Mutations in a nanobody designed against a sigma-70 factor

Target, a DNA-directed RNA polymerase sigma-70 factor from Actinomycetes (possibly one domain of it): MREARFRALYADTYDDVLRFAQRRVDHSHAEDVVADAFLVAWRRFAEAPHRDDDLRAWLFGVARNCLLNARRGADRRSALAVRLADADPVVDPVPDLRLDLAAAWKRLSPAEQEALALAVFEDLTSAQAARVIGISATAYRLRLLRARRALRRHLEPAALPILDLRENPS

Starting nanobody, numbered sequentially along the chain: EVQLVESGGGLVQAGGSLRLSCVASGIDVRHSFLAWYRQPPGNERDWVATILRRKTAYADSVKGRFTVSRDNAKNTLYLQMNSLEPEDTATYYCWDNPNNIWGQGTLVTVSS

All structures and binding effects here were computed, so experiments might show something different.

Round 1. A to W at position 57 and P to Y at position 98 made the binder's predicted binding far worse. A57 in CDR2 had only grazed target L39, while P98 in CDR3 had grazed target R7 and Y10. The variant could not be placed reliably on the target. One or both aromatic rings may have been too bulky, and the starting design was retained.

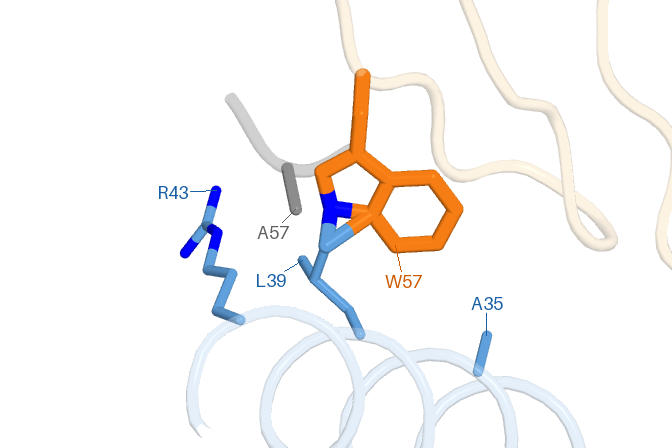
A to W at position 57 near target A35, L39 and R43, with the old side chain gray, the new one orange and target residues blue. Dashes in these pictures mark polar contacts in a single prediction; some don't hold up in repeat predictions, and the text doesn't count them.

Round 2. Upon mutation of R to A at position 54 and N to A at position 100, the modelled complex formed less readily than with the starting design. In CDR2, R54 had made a salt bridge with target D32, whereas A54 had no lasting contact. In CDR3, A100 lay against target R7 as N100 had. The missing charge pair was therefore the likelier cause.

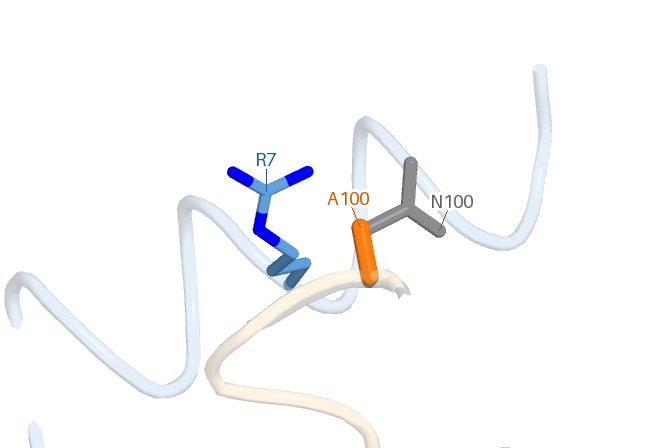
N to A at position 100, beside target R7.

Round 3. The predicted outcome of R to F at position 54 and N to D at position 97 was a large loss of binding. R54 had paired with target D32, and N97 in CDR3 had rested against target R7. No dependable binding geometry emerged. Phenylalanine could not supply a salt bridge, and aspartate may have been costly to bury near the target's aromatic rings, but these effects were not separable.

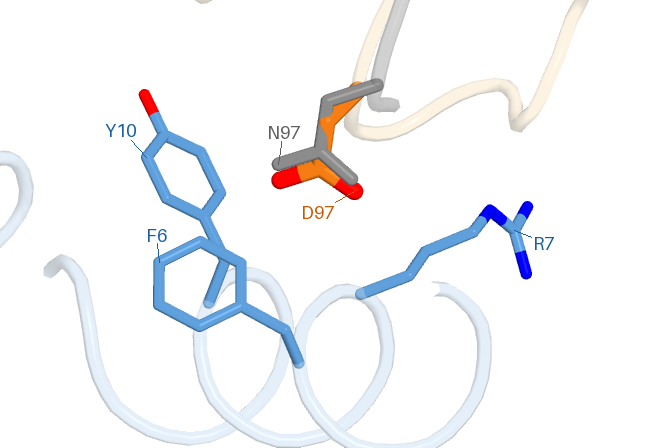
N to D at position 97, with target F6, R7 and Y10.

Round 4. With F to I at position 33 and R to Y at position 54 included, the binder was expected to fall far short of the best design so far. The ring of F33 in CDR1 had sat among target F6, Y10, L39 and W42, a largely aromatic patch. The variant's placement was uncertain. Isoleucine probably filled that patch poorly, while tyrosine gave up the charge that had suited target D32.

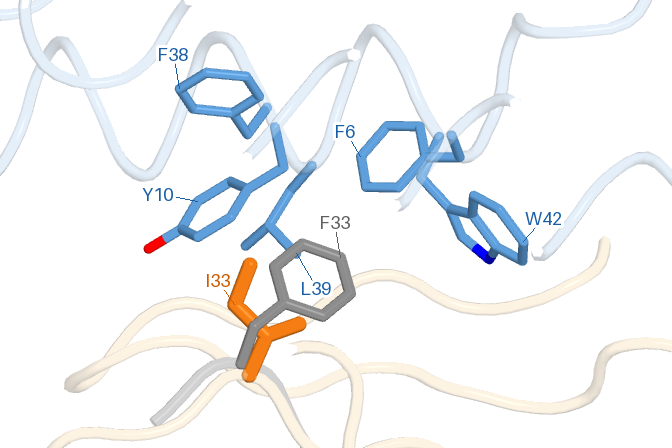
F to I at position 33, among target F6, Y10, F38, L39 and W42.

Round 5. L to M at position 52 and T to N at position 56, both in CDR2, made modelled binding much weaker. L52 had made nonpolar contact with target A35 and L39, and T56 had only brushed that leucine. No reliable complex was obtained. The earlier contacts did not explain so large an effect from fairly conservative mutations, and the starting design remained the best so far.

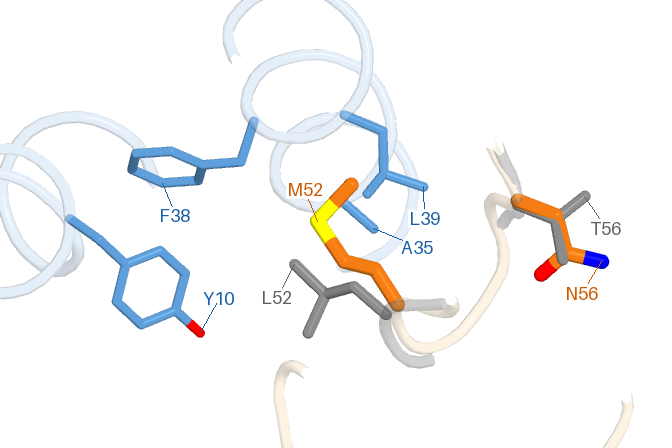
L to M at position 52 and T to N at position 56, overlaid on the earlier design's pose near target Y10, A35, F38 and L39.

Round 6. Upon mutation of V to I at position 29 and P to Q at position 98, the complex was predicted to form far more readily. Position 29 in CDR1 made no persistent target contact with either side chain. Where P98 had skimmed target R7 and Y10, Q98 settled against Y10. Its longer side chain and freer backbone may have improved the fit of CDR3, although an indirect contribution from I29 was possible. Both mutations were carried forward.

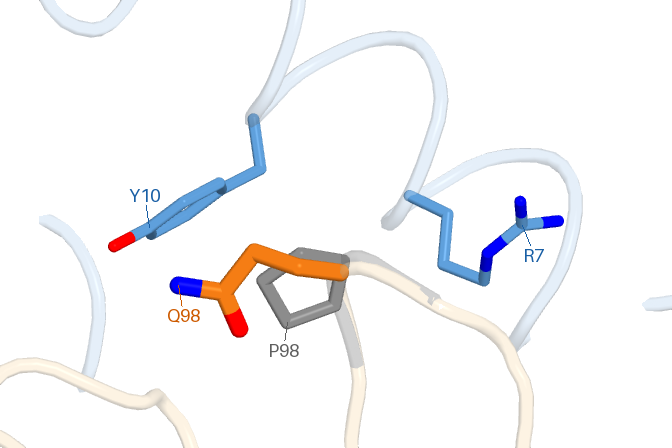
P to Q at position 98, beside target R7 and Y10.

Round 7. The computed outcome of F to L at position 33 and L to Y at position 52 was a large loss of binding relative to the round 6 design. F33 had occupied the target's aromatic patch, and L52 had rested on target A35. The variant found no well-defined position. Leucine kept the hydrophobicity of F33 but lacked its flat ring, and tyrosine may have crowded the helix around A35.

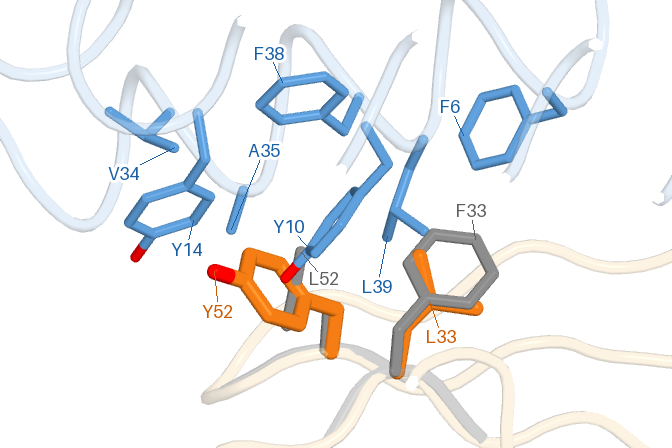
F to L at position 33 and L to Y at position 52, overlaid on the earlier design's pose near target F6, Y10, Y14, A35 and L39.

Round 8. With F to A at position 33 and R to K at position 53, the binder was predicted to perform far below the best design so far. F33 had contacted target F6, Y10, L39 and W42, and R53 in CDR2 had formed a salt bridge with target E31. The model could not settle on a complex. Since lysine preserved the positive charge, removal of the ring seemed the more probable cause.

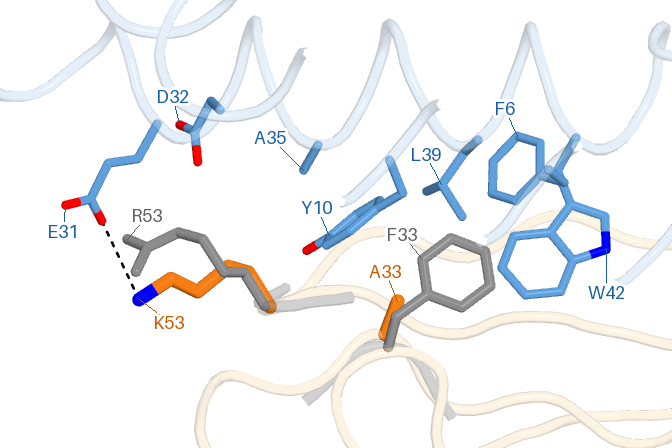
F to A at position 33 and R to K at position 53, with target F6, Y10, E31, D32, L39 and W42.

Round 9. Y to D at position 58 and N to L at position 97 made the binder bind better in the prediction. Y58 in CDR2 had not engaged the target, and D58 only grazed target R43. N97 had touched target F6 and made a backbone hydrogen bond to target R7. L97 kept that bond and lay against F6, R7 and Y10. A nonpolar side chain plausibly suited these rings and the aliphatic stem of the arginine. Both mutations were retained in the new best design so far.

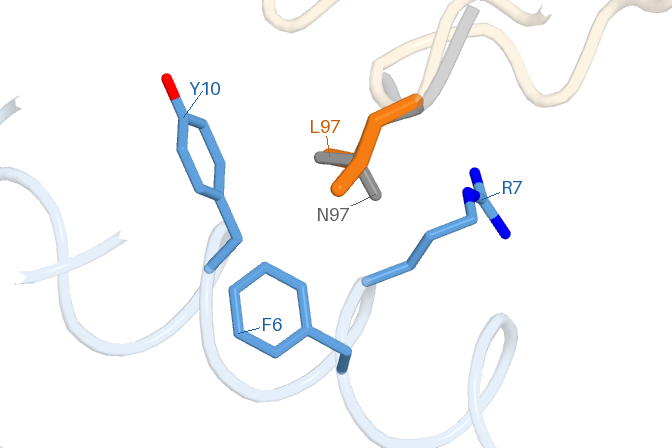
N to L at position 97, with target F6, R7 and Y10.

Round 10. Upon mutation of D to W at position 58 and N to Q at position 100, the modelled complex formed about as readily as before. W58, like D58, scarcely reached target R43, and Q100 preserved the contact with target R7. Elsewhere, binder R53 lost a salt bridge to target D32, binder W95 lost contact with R7, and binder L97 lost its backbone bond to R7, all without evident cost. The round 9 design was kept.

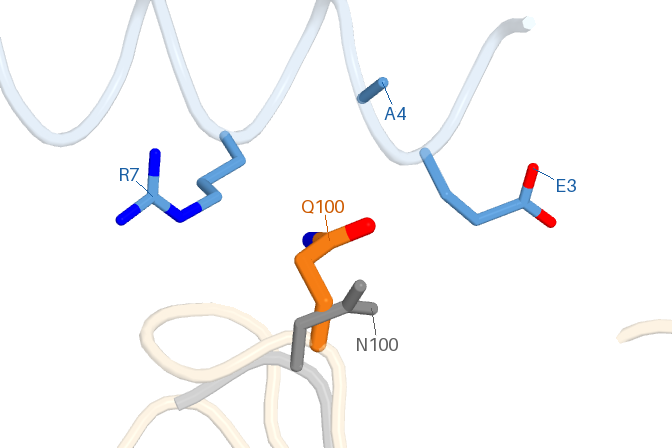
N to Q at position 100, near target E3, A4 and R7.

Round 11. The predicted outcome of D to Y at position 58 and Q to E at position 98 was no real change in binding. The restored Y58 gave up the faint contact with target R43. E98 reproduced the interactions Q98 now made, a backbone hydrogen bond to target R7 and both hydrogen bonding and close contact with target Y10. Binder R53 again lost its bridge to target D32. Neither mutation was adopted, but the tolerance at position 58 suggested that L97 had mattered more in round 9.

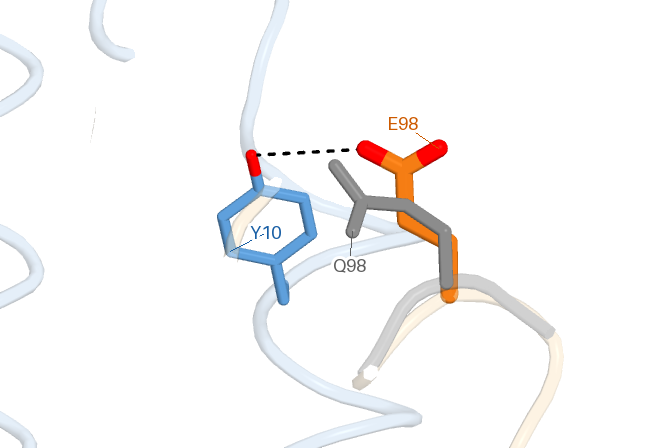
Q to E at position 98, beside target Y10.

Round 12. With L to Q at position 52 and R to E at position 53, the binder was expected to underperform the best design so far. Q52 kept contact with target A35 but traded target L39 for a hydrogen bond and contact with target Y10. R53 had bridged to target E31 and D32, whereas E53 put a negative charge beside them. Binder T50 also lost its hydrogen bond to target W42. Charge repulsion probably contributed, and the new polar contact evidently did not compensate.

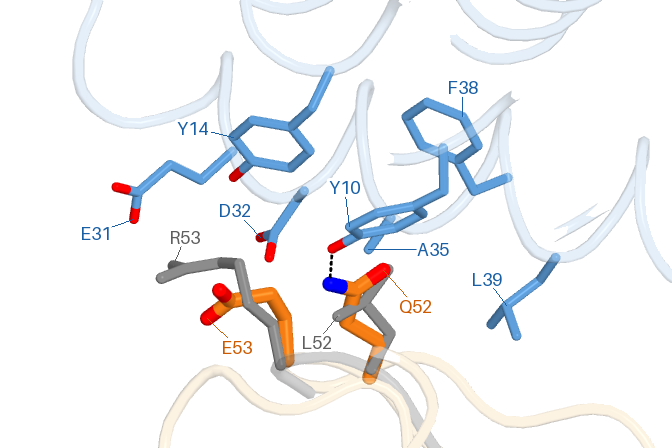
L to Q at position 52 and R to E at position 53, with target Y10, E31, D32, A35 and L39.

Round 13. L to F at position 52 and L to I at position 97 made predicted binding far worse. F52 added target Y10 to the existing contacts with A35 and L39. I97 kept target F6, R7 and the backbone bond but exchanged Y10 for W42, while binder F33 moved from target W42 to F38. The added bulk or altered branching may have disturbed the hydrophobic fit, though the contacts alone did not account for the size of the loss.

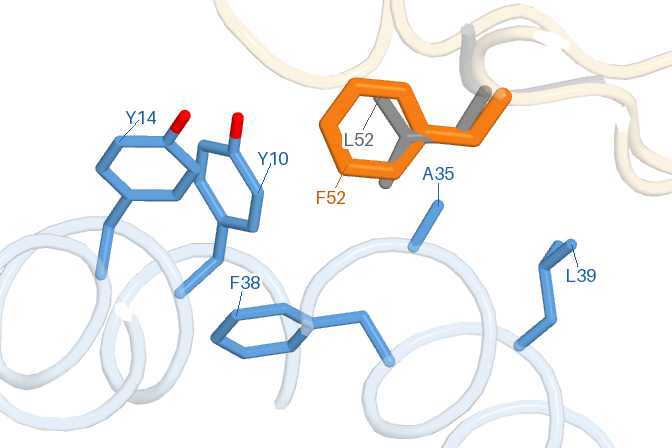
L to F at position 52, with target Y10, Y14, A35, F38 and L39.

Round 14. Upon mutation of L to W at position 52 and R to L at position 54, the complex was computed to form less readily. W52 kept target A35 and reached Y14 but left L39. L54 had no stable contact in place of the salt bridge to target D32. Binder F33 lost target Y10, binder K55 shifted from target D32 and A35 to L39, and binder K63 approached the like-charged target R43. The large indole may have displaced its neighbors, compounding the lost charge pair.

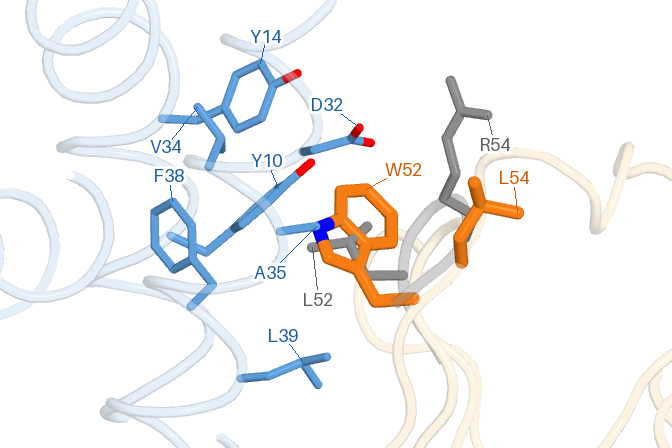
L to W at position 52 and R to L at position 54, with target Y14, D32, A35 and L39.

Round 15. The modelled outcome of F to Y at position 33 and N to H at position 100 was a large loss of binding. F33 had nestled in the target's aromatic patch, with N100 against target R7. The variant could not be positioned with confidence. Given that glutamine had been tolerated at position 100, suspicion fell on the added hydroxyl in a tight, mostly nonpolar site, although histidine was not cleared.

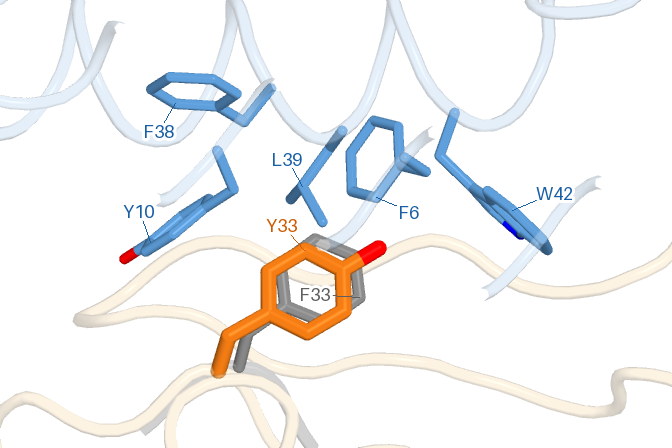
F to Y at position 33, among target F6, Y10, F38, L39 and W42.

Round 16. With F to L at position 33 and L to P at position 52, the binder was predicted to trail the best design so far by a wide margin. F33 and L52 had together covered the target surface from F6 and Y10 to A35, L39 and W42. As in round 7, which also included L33, no trustworthy complex resulted. Proline may additionally have distorted the CDR2 backbone.

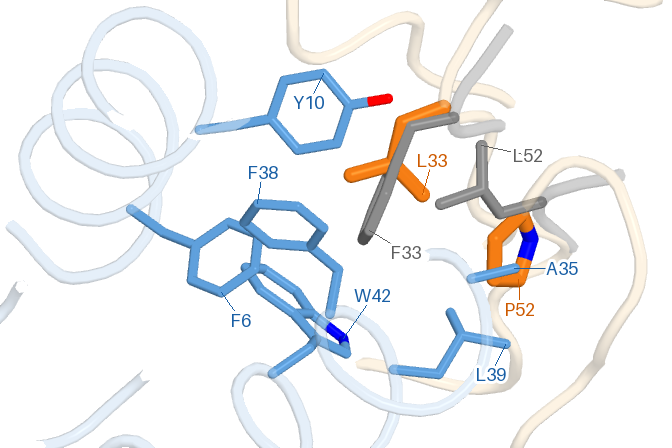
F to L at position 33 and L to P at position 52, overlaid on the earlier design's pose near target F6, Y10, A35, L39 and W42.

Round 17. R to T at position 53 and L to D at position 97 made computed binding much weaker. T53 lost the salt bridges to target E31 and D32 and barely reached A35. D97 retained its contact and backbone bond with target R7 but lost F6 and Y10. Binder Q98 lost its hydrogen bond to Y10, while binder A57 gained contact with target L39. A carboxylate near R7 apparently could not make up for the missing charge pairs and nonpolar contact.

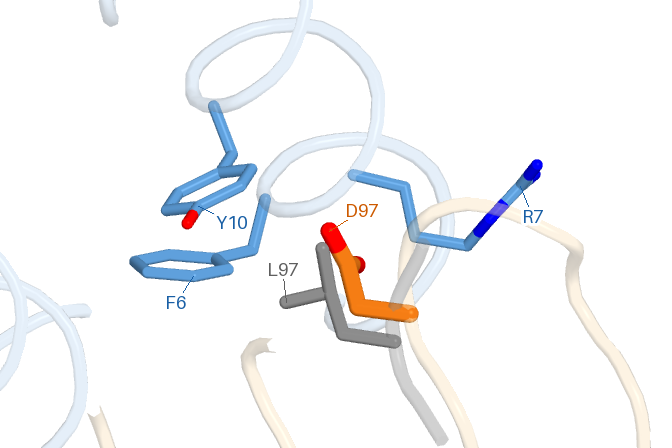
L to D at position 97, with target F6, R7 and Y10.

Round 18. Upon mutation of L to W at position 52 and L to F at position 97, the predicted complex formed far less readily. W52 spread beyond target A35 and L39 to Y10, Y14, V34 and F38, and F97 kept the same partners as leucine. As in round 14, binder F33 lost target Y10, and binder K55 moved from target D32 and A35 to L39. This recurrence suggested that tryptophan gained contacts at its neighbors' expense, though F97 may also have contributed.

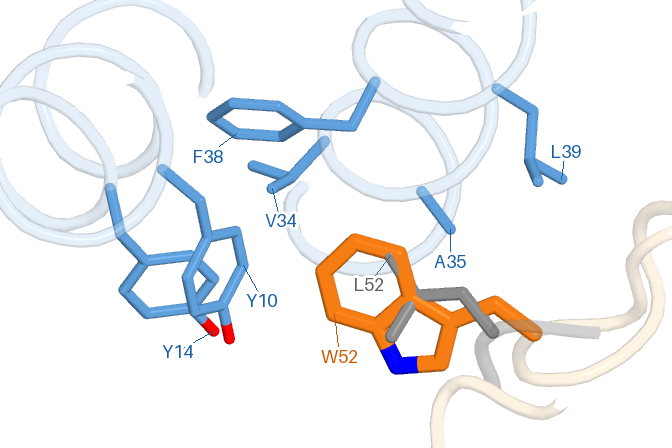
L to W at position 52, with target Y10, Y14, V34, A35, F38 and L39.

The best design overall came from round 9. It carried V to I at position 29, Y to D at position 58, N to L at position 97 and P to Q at position 98, and was predicted to bind far better than the starting design, with a confidently modelled interface.

Final sequence: EVQLVESGGGLVQAGGSLRLSCVASGIDIRHSFLAWYRQPPGNERDWVATILRRKTADADSVKGRFTVSRDNAKNTLYLQMNSLEPEDTATYYCWDLQNNIWGQGTLVTVSS

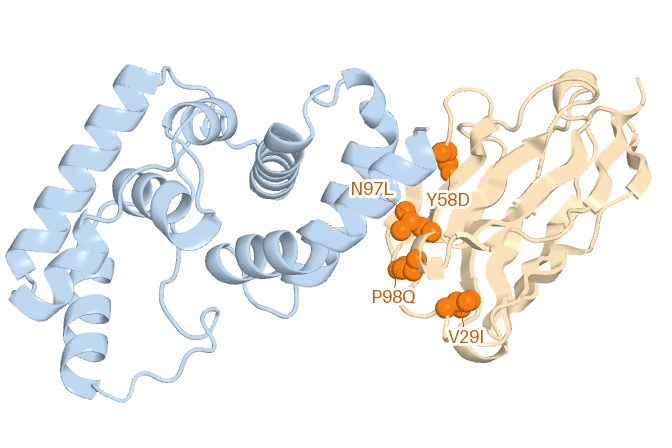
The whole final complex, with the target pale blue, the binder pale orange and side chains that differ from the start as orange spheres.

The predictions favored a closely fitted hydrophobic center on the target's helices. Phenylalanine at binder position 33 met target F6, Y10, L39 and W42, leucine at 52 covered target A35 and L39, and leucine at 97 lay against target F6, R7 and Y10. Glutamine or glutamate at 98 supplied a hydrogen bond to target Y10. Positive side chains in CDR2 matched the target's acidic patch, with R53 and R54 at E31 and D32, and K55 at D36. Binder Y37, W47, T50 and W95 surrounded target W42, with Y37 also hydrogen bonding to target E3, but these residues and K55 were never varied. Binder position 58 accepted quite different side chains, and position 100 accepted asparagine or glutamine.

Because mutations came in pairs, individual effects remained inferences. On that basis, the predictions argued against replacing F33, even with tyrosine, enlarging or otherwise changing L52, exchanging L97 for aspartate, isoleucine or phenylalanine, and removing or reversing the positive charge at binder positions 53 and 54.